Substitutions in a nanobody against a DUF1801 protein

The target is a DUF1801 domain-containing protein from Terriglobia.

Target sequence: MPAARKAPSKANADFKPVFAALQQILKPYEGRLKAVHDNPDYYYLETHEPTYKNRRMFFAAVRTGRNYVSYHLMPVYGIPELQKSISPALKKRMQGKACFNFTQVDEACFKELAALTKEGFAKFKNIKFI

Starting nanobody, numbered sequentially along the chain: QVQLQESGGGLVQAGGSLRLSCAASGRIDDLDTLGWFRQAPGTEREFVAAIIEMFGSTYYADSVKGRFTISIDKAKNTVYLQMNSLKPEDTAVYYCAAGEFRGIDLSYQYWGQGTQVTVSS

Folding the sequences together gives this model.
Amino acid sequence: MPAARKAPSKANADFKPVFAALQQILKPYEGRLKAVHDNPDYYYLETHEPTYKNRRMFFAAVRTGRNYVSYHLMPVYGIPELQKSISPALKKRMQGKACFNFTQVDEACFKELAALTKEGFAKFKNIKFI
Amino acid sequence: QVQLQESGGGLVQAGGSLRLSCAASGRIDDLDTLGWFRQAPGTEREFVAAIIEMFGSTYYADSVKGRFTISIDKAKNTVYLQMNSLKPEDTAVYYCAAGEFRGIDLSYQYWGQGTQVTVSS
């Protein structure tokens, strides 16, 4: 019985440092954007004003799930030139068009996400979402 | 509250072309995306192409890129899928779909009945 068991899996990894590090990418935008959710496992930013079809625009979020922490960045979803700039390493973390999943802190990928977030914010301002 | 109706399916030989149409009606002002999906027997429904209204951008599955073109005629509230250089692997039921984005939920909530496309060799 014990001889058949493997070492602890990544499912036992502590996600709190991952969430905190990803949330710190978004914290500088609080104020210019509104934190609609702000709790230990969900941080969600949207525009303060209804800037598109009389709606407030989702910008980015961090969510702790069962198997990973996800980073959601709307500009990547809808602006193909941002998608083209994503490195192969960060692309391995993508799920769908605008979601990046992590089970541990990855400083290189998180630095890239910070740069993409800055670019995405600038592009949202240029198209008047912000 | 949004209805979608596909048309234009049929039987076509490999290498041929076909244009699908999807008429949208009802409360369409809040739609954020319109697109096409397909499902062959024994497989999961797969993404084909989409228009993202808020960005004015289009996306294609790798398997159809360069052969299929999505477009919209806003005056007719109709989305099209022009399918060129068709292959037997394109045989499927094609569904028109539309969605309203809800925060991080970017799913499609409205679906047509589907139209059969059969590509013979």

All structures and binding effects described here are computed predictions, not experimental measurements.

The first step makes three substitutions in the nanobody: Asp29 to Glu, Phe55 to Trp and Tyr59 to His. Together they are predicted to hurt binding, so the starting design remains the template, the best design so far. Position 29 keeps its backbone hydrogen bond to target Lys53. In CDR2, the larger Trp55 trades target Met74 and Phe129 for Pro75, while His59 loses the hydrogen bonds to target Gln83 and the Tyr77 backbone. Either CDR2 change could be responsible.

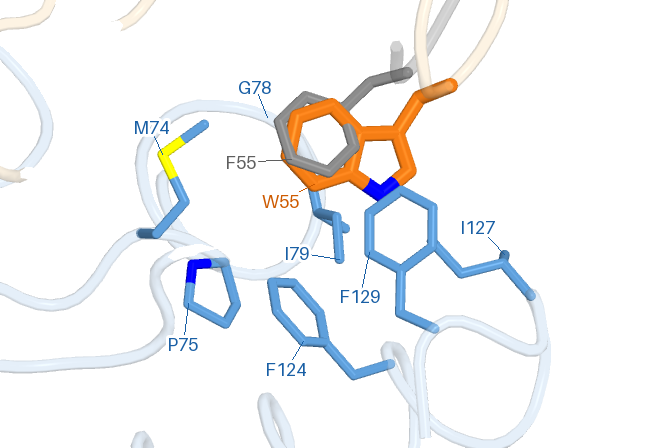
Phe55 to Trp near target Met74, Pro75 and Phe129, with the old side chain gray, the new one orange and target residues blue. Here and below, any dashes link polar atoms that lie close in one sampled model; the discussion ignores those that don't recur across predictions.

Flag on Asp29 to Glu, Asp32 to Asn and Ser57 to Gly: a large predicted affinity loss. The variant cannot be placed reliably on the target. Neutral Asn would forfeit the salt bridge from Asp32 to target Arg55, and Gly lacks the side chain that rests against target Pro80.

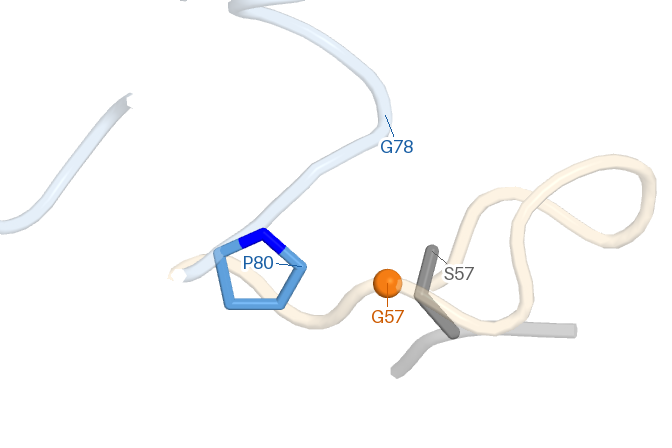
Ser57 to Gly beside target Gly78 and Pro80.

If Asp29 to Asn, Asp32 to Gly and Tyr59 to Leu are introduced, the predicted verdict for binding is impairment. The salt bridge to target Arg55 disappears, and Leu59 still lies against target Pro80 but cannot make tyrosine's hydrogen bonds. New contacts elsewhere, including binder Phe47 on target Lys97, apparently do not compensate.

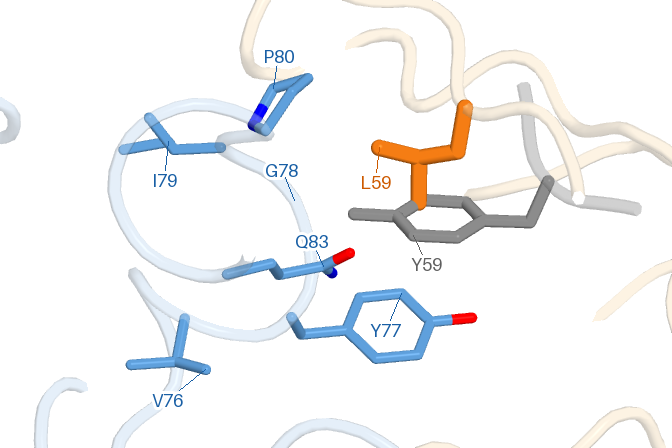
Tyr59 to Leu with target Tyr77, Pro80 and Gln83.

Changing Gly103 to Pro, Ile104 to Asp and Leu106 to Asn in CDR3 is predicted to hurt binding badly, and no dependable pose emerges. In the template, Ile104 sits against target Tyr44, Phe58 and His72, and Leu106 against target Met74 and Tyr77. Polar replacements probably suit this largely hydrophobic surface poorly, and proline may also distort the loop.

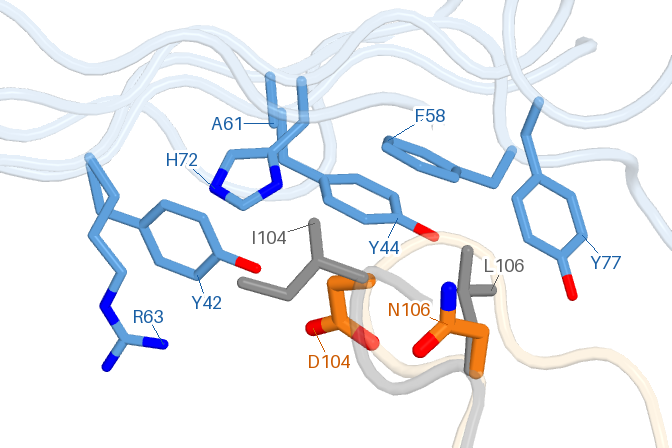
Ile104 to Asp and Leu106 to Asn, laid onto the template's pose near target Tyr44, Phe58, His72 and Tyr77.

Flag on Leu106 to Trp alone: a predicted affinity loss. The indole stays on target Tyr77 and reaches Ala98 but leaves Met74, and binder Tyr59 loses its hydrogen bond to target Gln83. Both side chains are hydrophobic, so leucine's shape seems to matter.

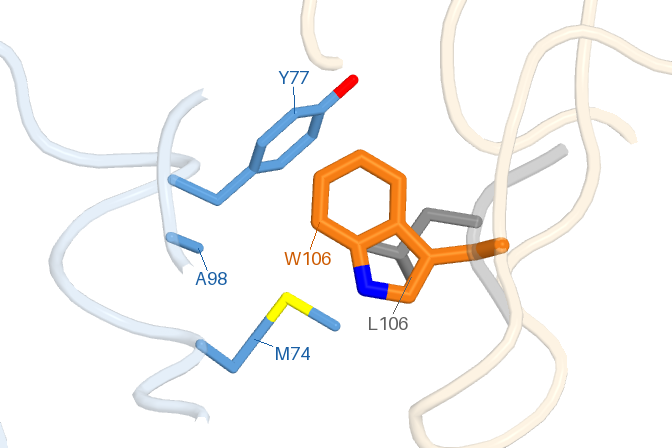
Leu106 to Trp among target Met74, Tyr77 and Ala98.

With Asp32 to Tyr in CDR1, the computed verdict is impaired binding. The salt bridge to target Arg55 gives way to packing against target Tyr77, which binder Phe101 no longer contacts. Although binder Glu53 gains a salt bridge to target Lys53, the result suggests that an acid serves position 32 better than a ring.

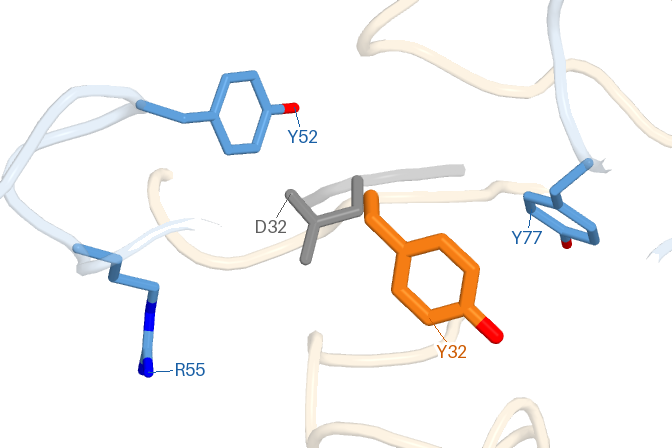
Asp32 to Tyr near target Tyr52, Arg55 and Tyr77.

The Met54 to Ala change in CDR2 is predicted to help binding, and this variant becomes the template. Methionine touches target Tyr52, Met57, Met74 and Phe129, whereas alanine keeps only the packing and backbone hydrogen bond with target Tyr52. Binder Phe101 now reaches target Met57, while binder Tyr59 lets go of target Gln83. Perhaps the smaller side chain relieves crowding and lets its neighbors settle.

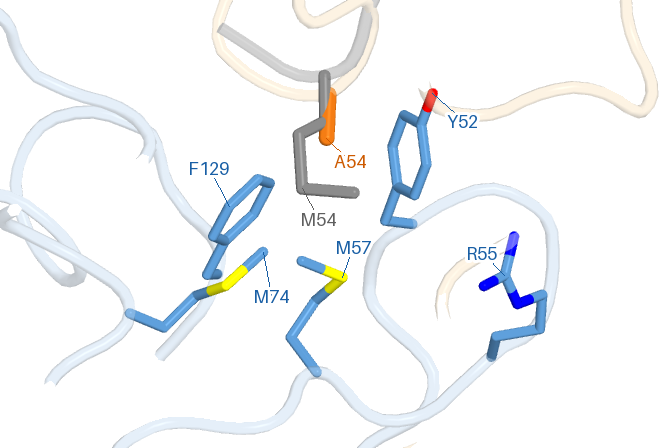
Met54 to Ala with target Tyr52, Met57, Met74 and Phe129.

Flag on Leu31 to Asn, Asp32 to Ser and Leu106 to Tyr: a steep fall in predicted affinity. The pose is too uncertain to tell whether position 31 keeps its backbone hydrogen bond to target Lys53. Removing the charge opposite target Arg55 and enlarging position 106 are both plausible causes.

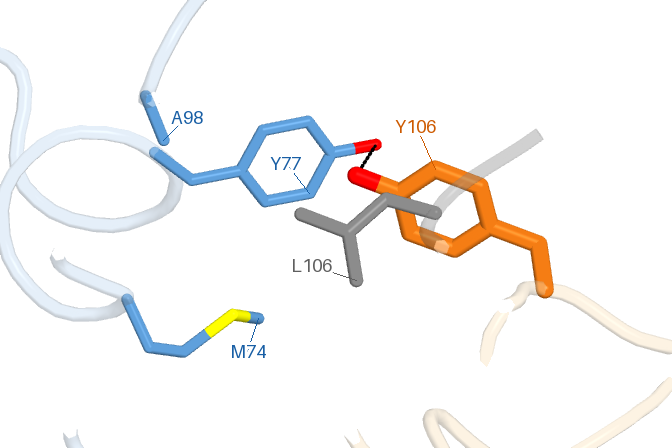
Leu106 to Tyr beside target Met74, Tyr77 and Ala98.

If Glu53 to Leu is introduced in CDR2, binding is expected to weaken. Either side chain only grazes target Tyr52. Nearby, binder Ala54 gains target Phe129 and binder Phe101 loses target Met57, an exchange that does not clearly explain the result.

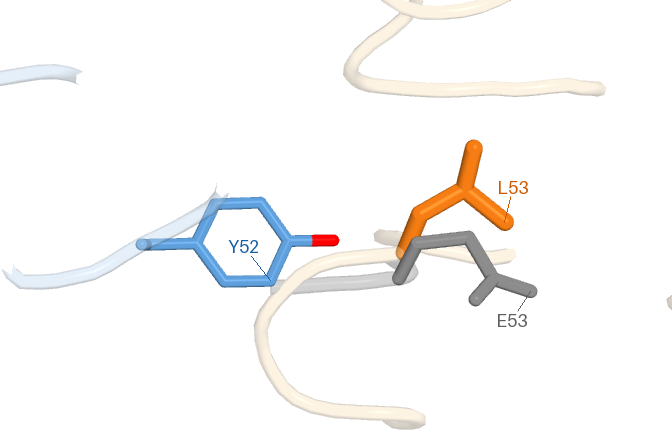
Glu53 to Leu next to target Tyr52.

The Glu100 to Arg change is neutral for predicted binding and is not kept. Neither residue makes a lasting target contact from this CDR3 position, which probably explains why even a charge reversal is tolerated.

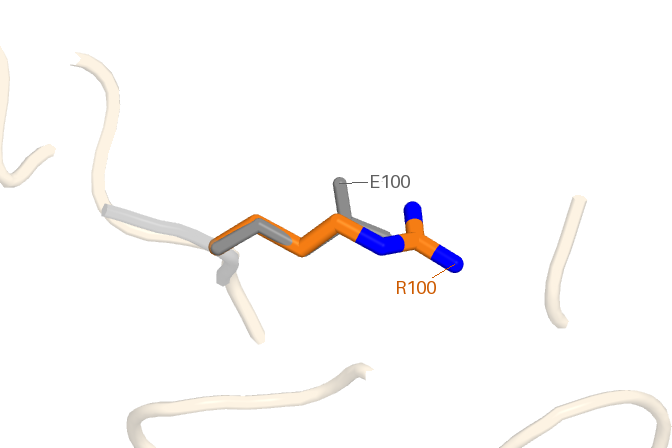
Glu100 to Arg, with no target residue close enough to draw.

Flag on Glu53 to Asp, Thr58 to Ile and Gly99 to Met: a predicted affinity gain, and all three enter the template. Asp53 forms a salt bridge to target Lys53 that the longer glutamate lacked in the previous template. In CDR3, Met99 lies against target Tyr77, where glycine made no stable contact. Position 58 only brushes target Pro80 before and after. The new charge pair and packing are likely contributors, though neither is tested alone.

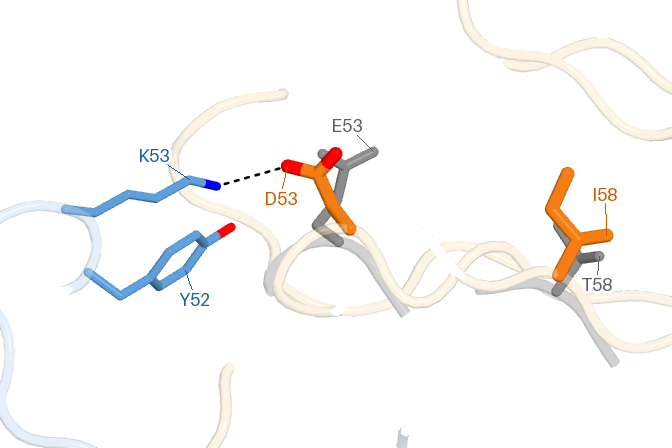
Glu53 to Asp and Thr58 to Ile, with target Tyr52 and Lys53.

If Ser107 to Thr is introduced, the predicted verdict for binding is essentially no change, and the template stays. Neither residue engages the target steadily, so the extra methyl group presumably has little to act on.

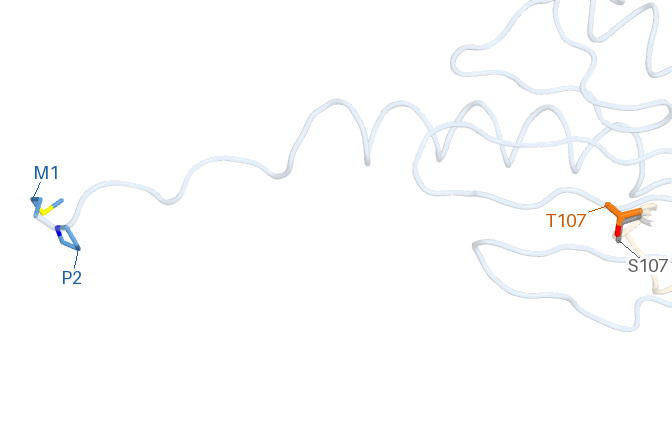
Ser107 to Thr with target Met1 and Pro2.

Changing the binder's Ile52 to Tyr is predicted to hurt binding severely. The new CDR2 ring keeps isoleucine's contact with target Tyr77 and adds a hydrogen bond to target Lys97, while binder Phe55 loses touch with target Met57. Crowding is possible, but the contacts do not account for so large a drop.

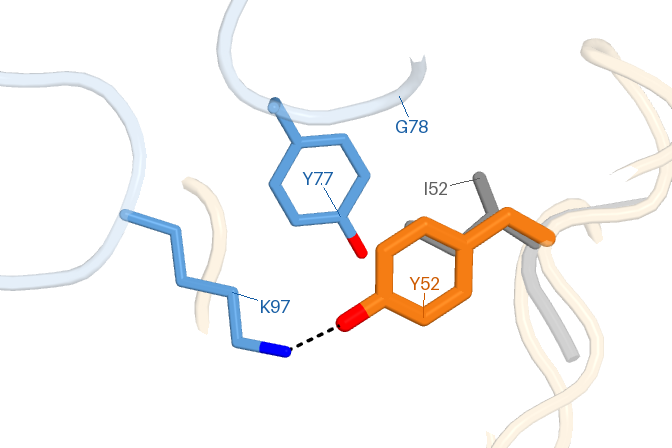
Binder Ile52 to Tyr near target Tyr77, Gly78 and Lys97.

Flag on Tyr59 to Val: little predicted effect on affinity, so tyrosine stays. Valine gives up the hydrogen bond to the target's Tyr77 backbone and scarcely reaches Pro80, while binder Ile52 gains target Gly78. Tyr59 thus looks dispensable in this template, hinting that the earlier steps with His59 and Leu59 may have suffered from their other substitutions.

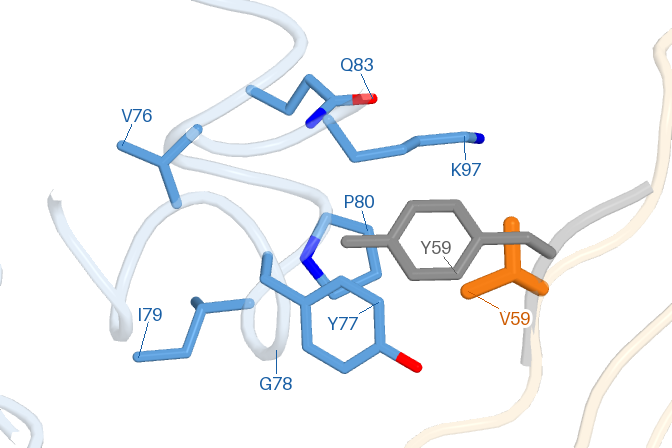
Tyr59 to Val with target Tyr77, Pro80 and Lys97.

With Asp32 to Gln, Thr33 to Met and Leu106 to Trp, the modelled verdict is greatly impaired binding. Met33 packs against target Tyr77 and Lys97 where threonine hydrogen-bonded to Tyr77, and Trp106 adds target Phe58 and Ala98 to leucine's partners. However, the salt bridges to target Arg55 and Lys53 vanish, as does the backbone hydrogen bond from binder Asp29. Extra packing seems a poor trade for these polar links.

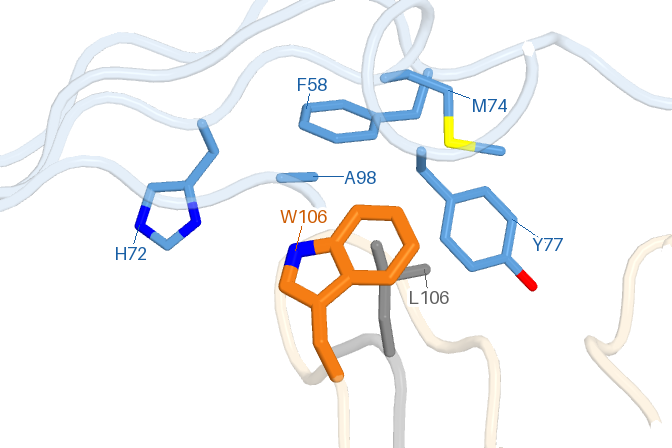
Leu106 to Trp among target Phe58, Met74, Tyr77 and Ala98.

The step combining Thr33 to Tyr, Ala54 to Ile and Ser107 to Val is predicted to hurt binding sharply, leaving no trustworthy pose. Thr33 and Ala54 are small residues against target Tyr77 and Tyr52 respectively, so added bulk there is a likelier cause than replacing Ser107, which has no regular target partner.

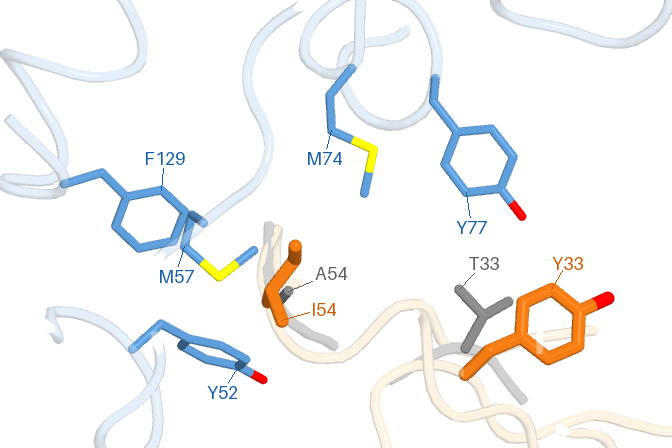
Ala54 to Ile and Thr33 to Tyr near target Tyr52, Met57 and Tyr77.

Flag on Tyr59 to Asp, Asp105 to Ala and Ser107 to Trp: about the same predicted affinity, and none is kept. Asp59 stays on target Pro80 and swaps the hydrogen bond to target Tyr77 for salt bridges with Lys84 and Lys97, while binder Ser57 loses its packing against that proline. Positions 105 and 107 remain unengaged. The gains and losses may cancel, or the new salt bridges may add little in water.

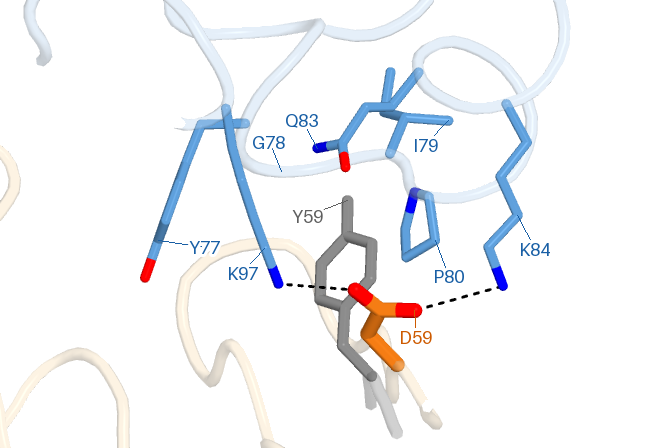
Tyr59 to Asp with target Pro80, Lys84 and Lys97.

The best design overall carries Glu53 to Asp, Met54 to Ala, Thr58 to Ile and Gly99 to Met. It is predicted to bind far better than the starting nanobody, with a confidently modelled interface.

Final sequence: QVQLQESGGGLVQAGGSLRLSCAASGRIDDLDTLGWFRQAPGTEREFVAAIIDAFGSIYYADSVKGRFTISIDKAKNTVYLQMNSLKPEDTAVYYCAAMEFRGIDLSYQYWGQGTQVTVSS

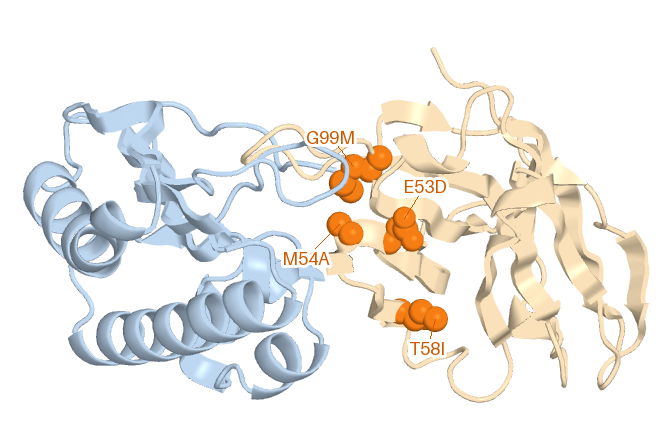
The final complex, with the target pale blue, the binder pale orange and side chains that differ from the start as orange spheres.

For this target, the predictions favor a closely fitted hydrophobic center. Binder Ile52, Met99, Phe101 and Leu106 gather around target Tyr77, and binder Thr33 hydrogen-bonds to it. Binder Phe55 covers a patch including target Met74, Ile79, Phe124 and Phe129, while binder Ile104 meets target Tyr44, Phe58 and His72. The predictions also favor aspartates at binder positions 32 and 53, opposite target Arg55 and Lys53, and a small alanine at position 54. Binder positions 59, 100, 105 and 107 appear more forgiving.

The changes to avoid, by the same predictions, are removing the acid at binder position 32, putting leucine at 53, and placing large aromatic rings at 52 or 106. More bulk at 33 or 55 and polar residues at 104 and 106 also look unfavorable, though that evidence comes only from combined substitutions.